Shaping a minibinder against a bacterial KaiB domain-containing protein

The target, a bacterial KaiB domain-containing protein: MNEPSSTTGFEAALRDRAQQAYVLRLYVVGLTPASQRAIMRLREICEQHLAGRYQLEVIDIHLQPELAAEADIIATPTLLRLLPEPVVRIVGDLADNHRVLVGLDLRPDE

The starting binder, 76 residues long: SYVLGMKYRTEEEVKEIFERKKQFILNSNYSEETKRIMIRELEKMLQRYLKAYEKGGKVAVTLDEYGNFARIILPP

Modelled complex:
């Protein structure tokens, strides 16, 4: 009789995600205007949704091209989510907030 | 570029920033497995940055009071 409602289960799941650490890696080629927009958008999303609980590395494969091969990066920009598991890859237009939010399992802020 | 709120840092400053971030992770309430993964990735980041300095590159980083930061390895 006193089983929690689906709303209560939903809120607990949201709290669990809010406690999760995110480990992110963004691959770009040079600091072109497109790369800068992707980096800015990603940092904005992380600060809005993940403040205090994310770790982000930006890798410019122009400087370290071997890292693209190690991670099977075939197009840029590519966002790699290492945590939480499972690993997720988000390829292409990272200025698109919706693609990034879905890939990071985050809800839009309305 | 400085549009992202990042600053060029010396190798010594980067080592100090990484040590502070490591301590923040160790003192967190994350699981031991999560801490291990985060520290492993942080050490990989540091080695990439040290390699960039060795090649005459530059590193720009940010750090806030919560240990959040984004890092860019800029070409020489």
């Amino acid at each position: 009789m006193n089983e929690p409602s689906s709303t209560t289960g939903f809120e607990a799941a949201l709290r669990d995600r809010a406690q999760q650490a995110y480990v992110l890696r963004l691959y770009v080629v040079g600091l072109t205007p497109a790369s800068q927009r992707a980096i800015m958008r990603l940092r904005e999303i992380c600060e809005q949704h993940l403040a205090g609980r994310y770790q982000l590395e930006v890798i410019d494969i122009h400087l370290q091209p071997e890292l693209a091969a190690e991670a099977d990066i075939i197009a840029t920009p590519t966002l790699l989510r290492l945590l939480p598991e499972p690993v997720v890859r988000i390829v292409g237009d990272l200025a698109d907030n919706h693609r990034v939010l879905v890939g990071l399992d985050l809800r839009p802020d309305e | 570029s400085y549009v992202l709120g990042m600053k060029y840092r010396t190798e010594e400053e980067v080592k100090e920033i990484f040590e502070r971030k490591k301590q923040f992770i160790l003192n967190s309430n994350y699981s031991e497995e999560t801490k291990r993964i985060m520290i492993r990735e942080l050490e990989k980041m540091l080695q990439r940055y040290l390699k960039a300095y060795e090649k005459g590159g530059k590193v720009a980083v940010t750090l806030d009071e919560y240990g959040n930061f984004a890092r860019i390895i800029l070409p020489p």

The site centers on an exposed strand of the target, Tyr54 to Val58, which lies against the binder's second strand. On one side, a target helix bearing Ile39, Met40, Arg43 and Glu47 meets that strand and binder Leu4. On the other, the binder's second helix covers target Val23, Arg25, Leu82 and Leu83. All structures and outcomes here come from computer prediction, and real binding may differ.

Each mutant of the binder is compared with the baseline, the best design so far.

Does the binder bind better with lysine 51 to serine and isoleucine 73 to threonine? No, it is predicted to bind far worse, with no reliable placement on the target. Lys51, in the second helix, has no lasting target contact, while Ile73, on the second strand, rests against target Leu63. A more polar threonine may weaken that hydrophobic contact, though this hardly explains so large a loss.

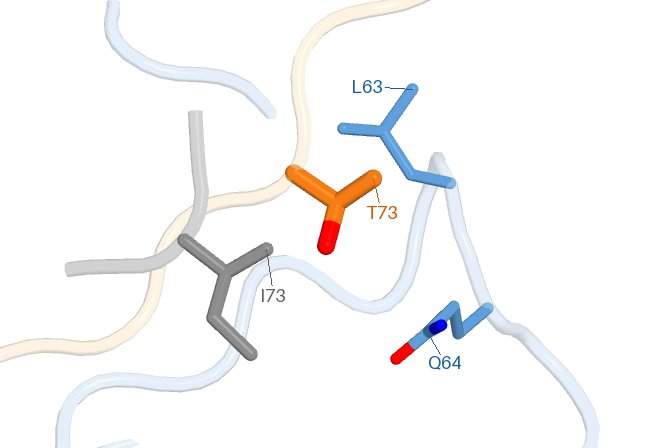
Isoleucine 73 to threonine near target Leu63 and Gln64, with the old side chain gray, the new one orange and target residues blue. In every panel, a dashed line is a polar contact in that particular model; the text goes by what most predictions agree on, which may be fewer bonds.

If glutamate 41 to proline and methionine 45 to leucine go in, is the complex more or less stable? Much less stable in the model, which finds no convincing arrangement. Glu41 normally forms a salt bridge with target Arg25, and Met45 lies over target Gln55 and Glu57. Proline removes the charge and probably disrupts the helix carrying both positions.

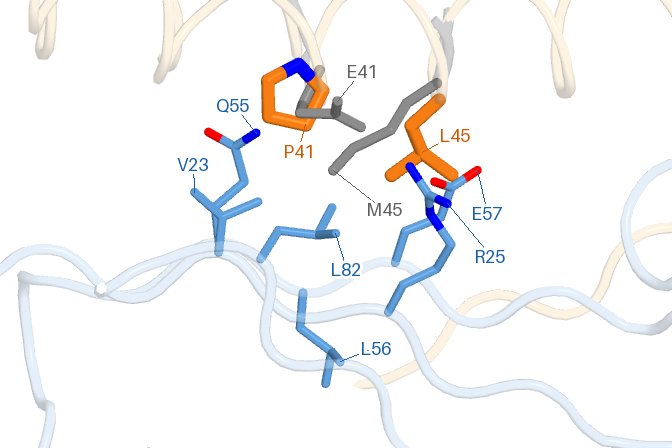
Glutamate 41 to proline and methionine 45 to leucine, overlaid on the earlier pose near target Arg25, Gln55 and Glu57.

Might a mutant with glutamate 41 to glutamine, arginine 48 to lysine, asparagine 68 to glycine and phenylalanine 69 to tyrosine bind more poorly? Yes, far poorer binding is expected, and its position is uncertain. The mutations alter the helix's salt bridges to target Arg25 and Glu57, and remove the Asn68 side chain, which sits against target Gly52 and Tyr54. Their separate effects are unknown.

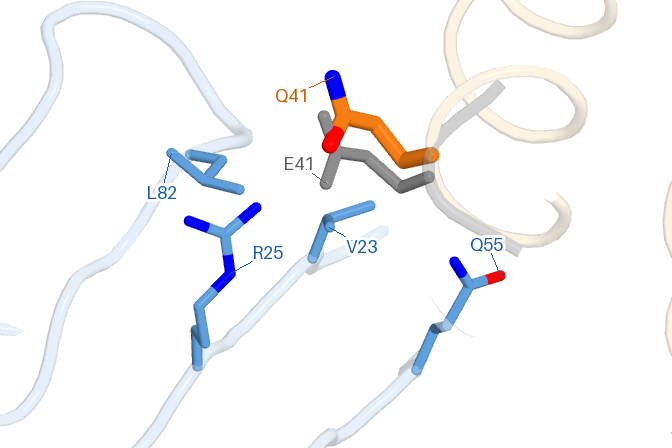
Glutamate 41 to glutamine, overlaid on the earlier pose near target Val23 and Arg25.

What would you expect from leucine 4 to valine with glutamate 41 to glutamine? Expect weaker binding, probably. The shorter Val4 keeps a backbone hydrogen bond with target Arg43 but no longer reaches target Ile39 and Met40. Neutral Gln41 trades the salt bridge with target Arg25 for a hydrogen bond and leaves Leu82. Either loss could matter.

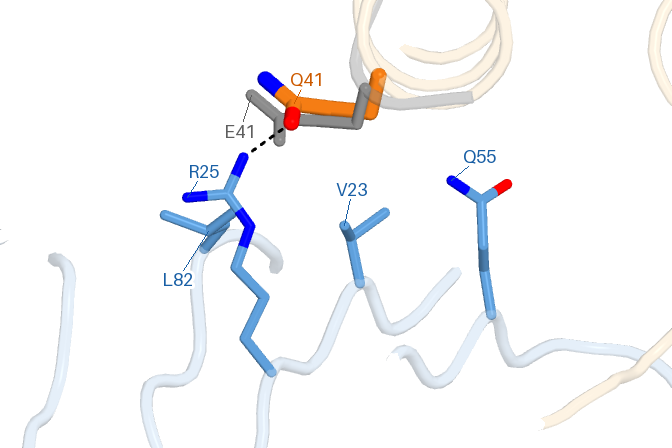
Glutamate 41 to glutamine beside target Val23, Arg25 and Leu82.

Does binding improve with tyrosine 30 to alanine, methionine 45 to phenylalanine, arginine 48 to tyrosine and lysine 55 to tyrosine? No, predicted binding is far worse, without a dependable pose. Loop residue 30 gives up the ring that touches target Ala21. Rigid rings at 45 and 48 may fit poorly around target Glu57, which also loses Arg48 as a charged partner.

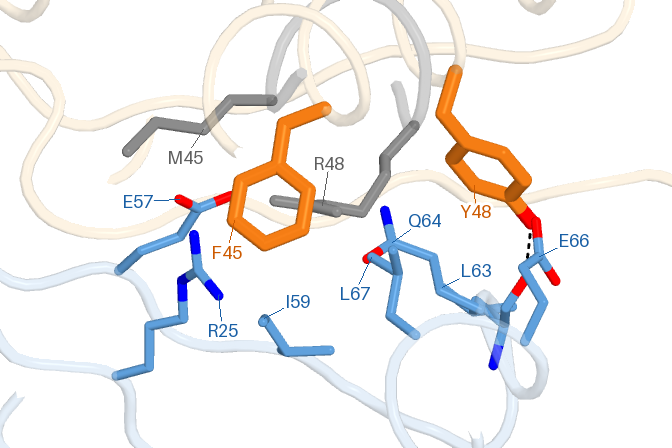
Arginine 48 to tyrosine and methionine 45 to phenylalanine near target Arg25, Glu57 and Leu67.

Would arginine 48 to glutamine and proline 75 to asparagine make the complex more or less stable? Much less stable, by prediction, with no trustworthy docking. Glutamine would relieve repulsion from target Arg25, but cannot make a salt bridge with target Glu57. Pro75 only grazes target Leu63, although its rigidity could also matter.

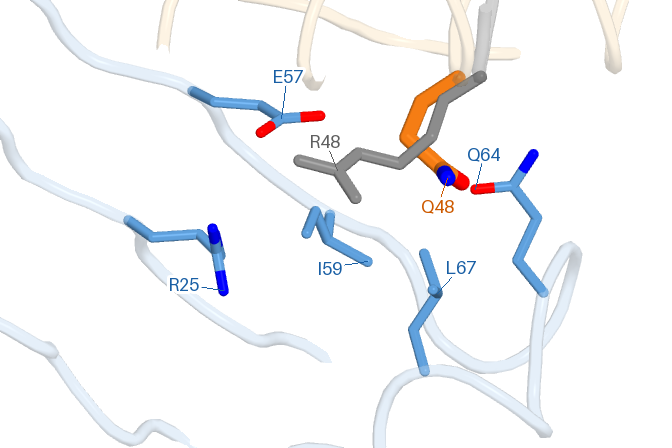
Arginine 48 to glutamine, overlaid on the earlier pose near target Arg25, Glu57 and Leu67.

Might leucine 4 to methionine, methionine 6 to glutamate, phenylalanine 69 to tyrosine and alanine 70 to lysine weaken binding? Yes, much weaker binding is expected, and no clear complex emerges. Ala70 sits against target Arg43 and Leu56, so lysine brings a long, positive side chain up to another positive charge. That is one plausible cause among several.

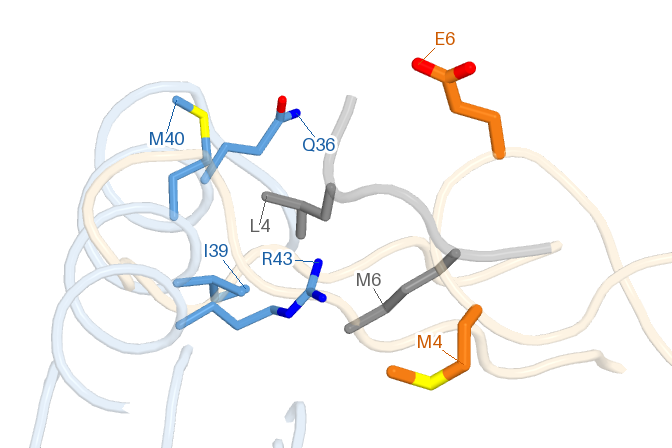
Leucine 4 to methionine and methionine 6 to glutamate, overlaid on the earlier pose near target Ile39, Met40 and Arg43.

What should follow from isoleucine 37 to arginine, asparagine 68 to serine, phenylalanine 69 to leucine and alanine 70 to isoleucine? Expect stronger binding, probably, and this mutant becomes the baseline. Arg37 keeps the helix's contact with target Leu83 and adds a salt bridge to Glu85. Ser68 retains a hydrogen bond to target Gly52, and Ile70 extends its reach to target Tyr54. Where Phe69 only brushed the target, Leu69 bonds backbone to backbone with Tyr54 and Leu56. Closer strand pairing may underlie the gain.

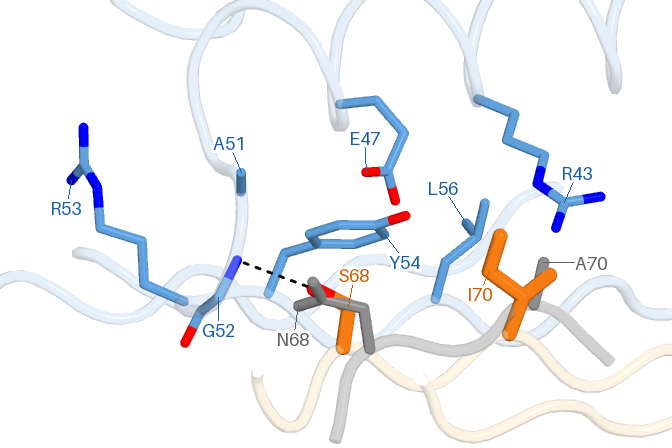
Asparagine 68 to serine and alanine 70 to isoleucine near target Arg43, Gly52, Tyr54 and Leu56.

Is binding better with leucine 4 to tryptophan, glutamate 41 to tyrosine, alanine 52 to tyrosine and isoleucine 73 to lysine? No, it is predicted to be worse. Trp4 reaches target Leu31 but loses Met40 and the backbone bond with Arg43. Tyr41 adds target Leu83 but gives up the Arg25 salt bridge. Tyr52 makes little contact, and Lys73 meets target Gln64. The added bulk apparently fails to repay the lost polar bonds.

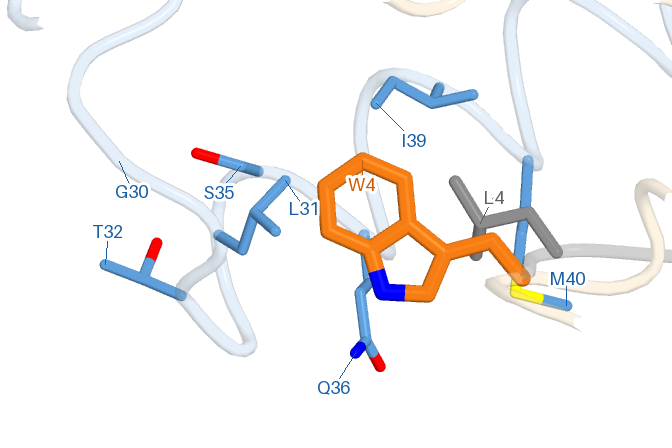
Leucine 4 to tryptophan near target Leu31, Gln36, Ile39 and Met40.

With leucine 4 to tyrosine and serine 68 to asparagine, is the complex more or less stable? The modelled complex is much less stable. Like tryptophan, Tyr4 turns toward target Leu31 and loses Met40 and Arg43. Asn68 gains a hydrogen bond to target Glu47, but neighboring Leu69 loses its backbone bond to target Tyr54, suggesting looser strand pairing.

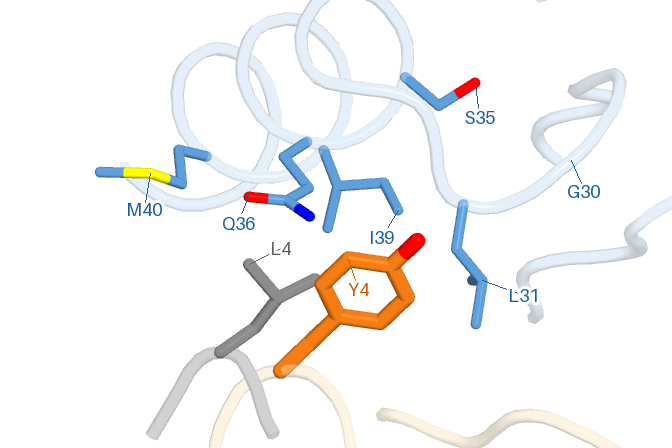
Leucine 4 to tyrosine near target Leu31, Gln36, Ile39 and Met40.

Might valine 3 to methionine, arginine 37 to alanine, alanine 52 to serine and leucine 69 to tyrosine give poorer binding? Yes, far poorer binding is expected. Met3 gains contact with target Leu31, but Ala37 forfeits the salt bridge to target Glu85, and Ser52 has no lasting contact. Tyr69 loses target Gln55 and the backbone bond to Tyr54, so a ring here may hinder pairing.

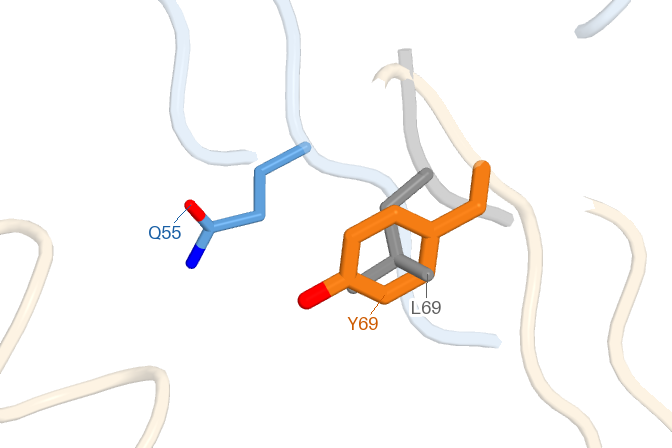
Leucine 69 to tyrosine beside target Gln55.

What would you expect from serine 68 to glycine with isoleucine 70 to glutamate? Expect much weaker binding, most likely. Glu70 forms a salt bridge with target Arg43, yet both mutated positions largely let go of target Tyr54, and Gly68 loses the hydrogen bond to Gly52. Leu69's backbone bond to target Tyr54 goes too. The new charge pair seems unable to offset a frayed strand.

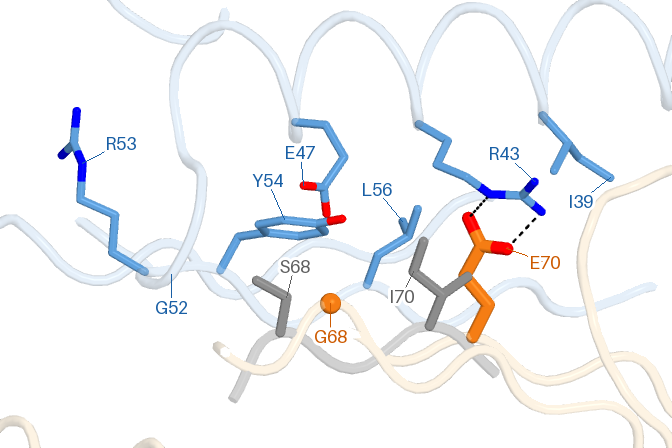
Isoleucine 70 to glutamate and serine 68 to glycine near target Arg43, Gly52, Tyr54 and Leu56.

Does the binder do better with leucine 69 to valine and isoleucine 70 to methionine? No, predicted binding is worse. Val69 loses the backbone bonds to target Tyr54 and Leu56 and touches Arg43 instead, while Met70 only skims the target strand. The binder's strand appears to have slipped out of alignment.

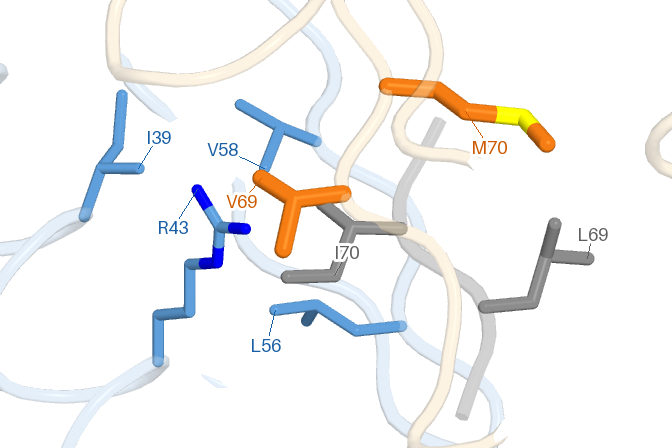
Leucine 69 to valine and isoleucine 70 to methionine near target Arg43, Leu56 and Val58, with the old binder overlaid on the new pose.

If tyrosine 30 to glutamate and methionine 45 to lysine are introduced, is the complex more or less stable? Much less stable in the prediction, which cannot place the binder with confidence. Tyr30 lies against target Gln19 and Ala21, and Met45 against target Gln55 and Glu57. Burying charges at these spots may be costly, even with Glu57 near the lysine.

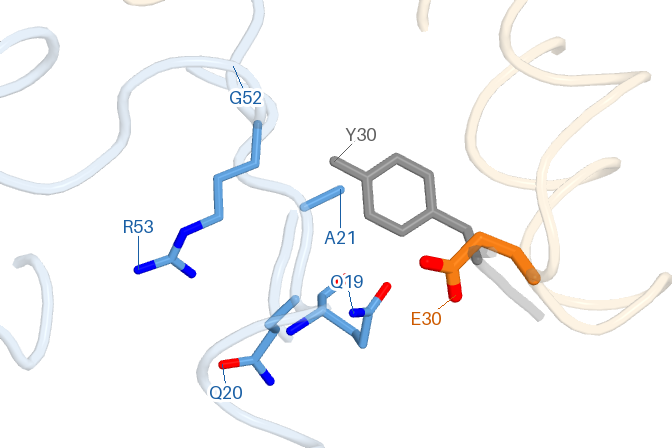
Tyrosine 30 to glutamate, overlaid on the earlier pose near target Gln19 and Ala21.

Might aspartate 64 to asparagine with arginine 71 to valine bind more poorly? No, it should bind better according to the model, and both mutations join the baseline. On the binder's first strand, Asp64 sits close to the like charge of target Glu47; Asn64 replaces that repulsion with a hydrogen bond. Val71 gives up a salt bridge to target Glu57 but keeps the backbone bonds to Leu56 and Val58, and its branched shape suits a strand. Either could contribute.

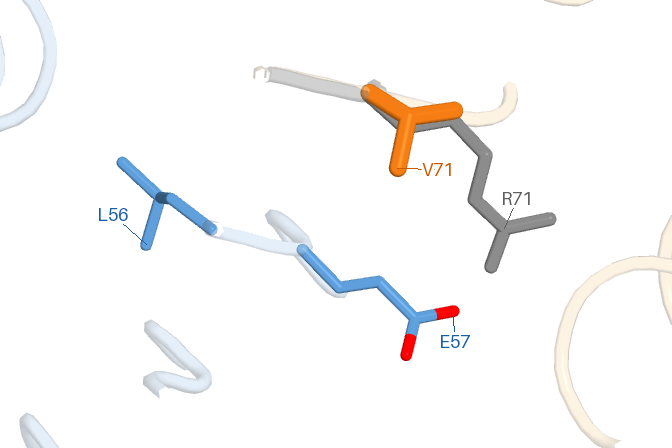
Arginine 71 to valine beside target Leu56 and Glu57.

What should happen with tyrosine 49 to serine and glycine 57 to tyrosine? Expect stronger binding, probably, so this pair is carried forward. Ser49, in the helix, drops tyrosine's hydrogen bond to target Glu57. In a loop, binder Tyr57 now leans on target Leu63, which glycine did not reach. That hydrophobic contact may outweigh the loss.

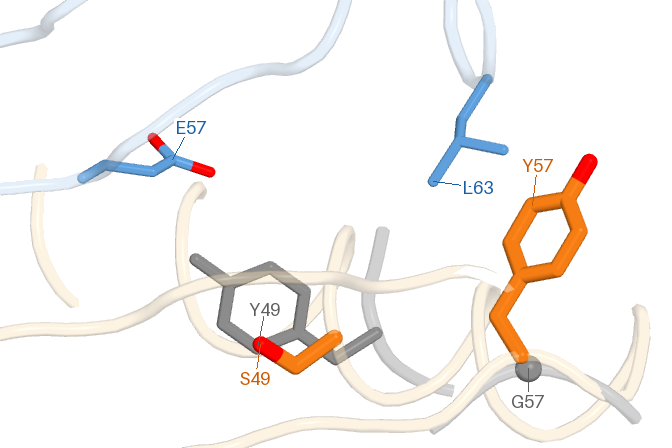
Tyrosine 49 to serine and glycine 57 to tyrosine near target Glu57 and Leu63.

Does valine 71 to leucine with isoleucine 72 to phenylalanine improve binding? No, the prediction is about the same, and the baseline stays. Leu71 preserves the backbone pairing, while Phe72 reaches beyond target Val58 to Leu31 and Ile39. The extra contact brings no clear benefit.

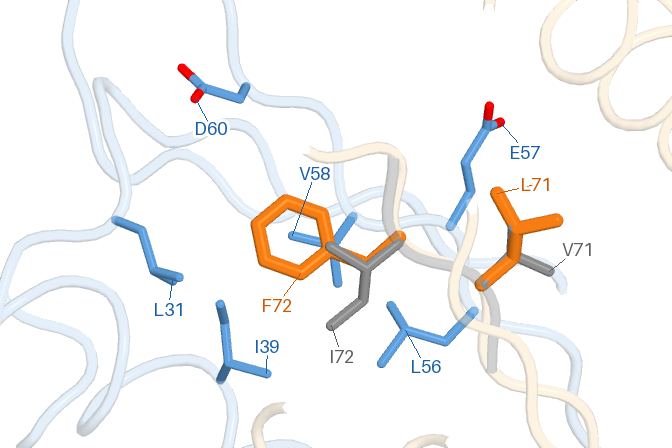
Valine 71 to leucine and isoleucine 72 to phenylalanine near target Leu31, Ile39, Leu56 and Val58.

Do arginine 37 to isoleucine and isoleucine 70 to alanine leave the complex more or less stable? About equally stable in the model, so neither is kept. Ile37 loses the salt bridge to target Glu85, and Ala70 retains only target Leu56, while binder Met6 takes up contact with target Arg43. Since both restore starting residues, the earlier gain may owe more to Ser68 and Leu69, although the surroundings have since changed.

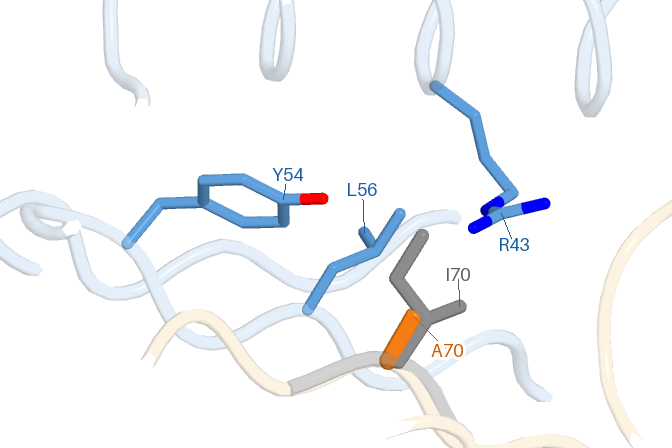
Isoleucine 70 to alanine near target Arg43, Tyr54 and Leu56.

Might leucine 4 to glutamine with tyrosine 30 to glutamine bind more poorly? No, predicted binding is similar, and the baseline is retained. Gln4 largely withdraws from the target helix, but binder Val3 and Ile72 move against target Ile39. Gln30 still touches target Ala21 and adds a hydrogen bond to the Gln19 backbone. These gains may balance the loss.

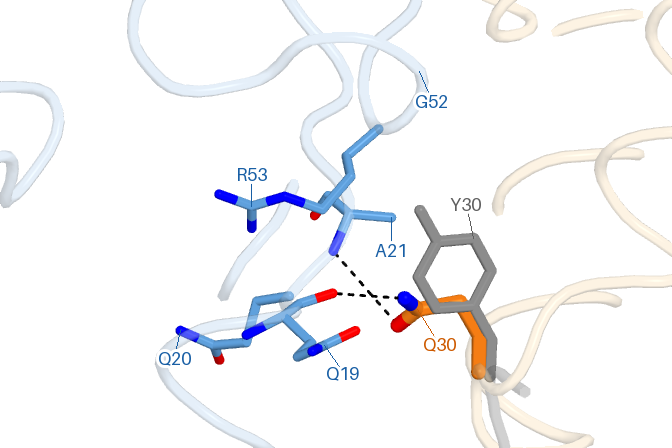
Tyrosine 30 to glutamine near target Gln19 and Ala21.

The best design overall adds Arg37, Ser49, Tyr57, Asn64, Ser68, Leu69, Ile70 and Val71 to the starting binder. It has a confidently modelled interface and is predicted to bind far better than the start.

Its sequence: SYVLGMKYRTEEEVKEIFERKKQFILNSNYSEETKRRMIRELEKMLQRSLKAYEKGYKVAVTLNEYGSLIVIILPP

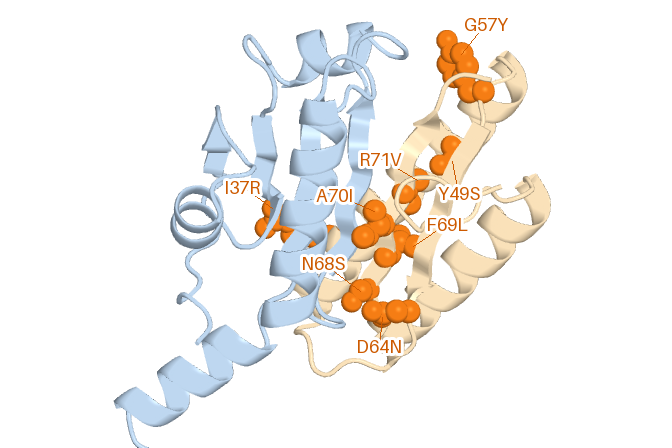
The final complex, with the target pale blue, the binder pale orange and side chains that differ from the start as orange spheres.

What does this target want from a binder? The predictions favor a strand paired closely with target Tyr54 to Val58, with a small polar serine at binder position 68, leucine at 69 and aliphatic residues at 70 and 71. They favor neutral Asn64 opposite target Glu47, and Tyr57 against target Leu63. Along the helix, they favor keeping Glu41 for target Arg25, and Met45 and Arg48 for target Glu57. The Arg37 salt bridge seems optional, and positions 4 and 30 accept glutamine together.

Mutants with rings at 4, tyrosine at 69, glycine at 68, proline at 41, or charges at 30, 45 or 70 all fare worse in the predictions. Each carries other mutations too, so these are things to avoid provisionally. Above all, the predictions discourage trading backbone pairing for a new side-chain contact.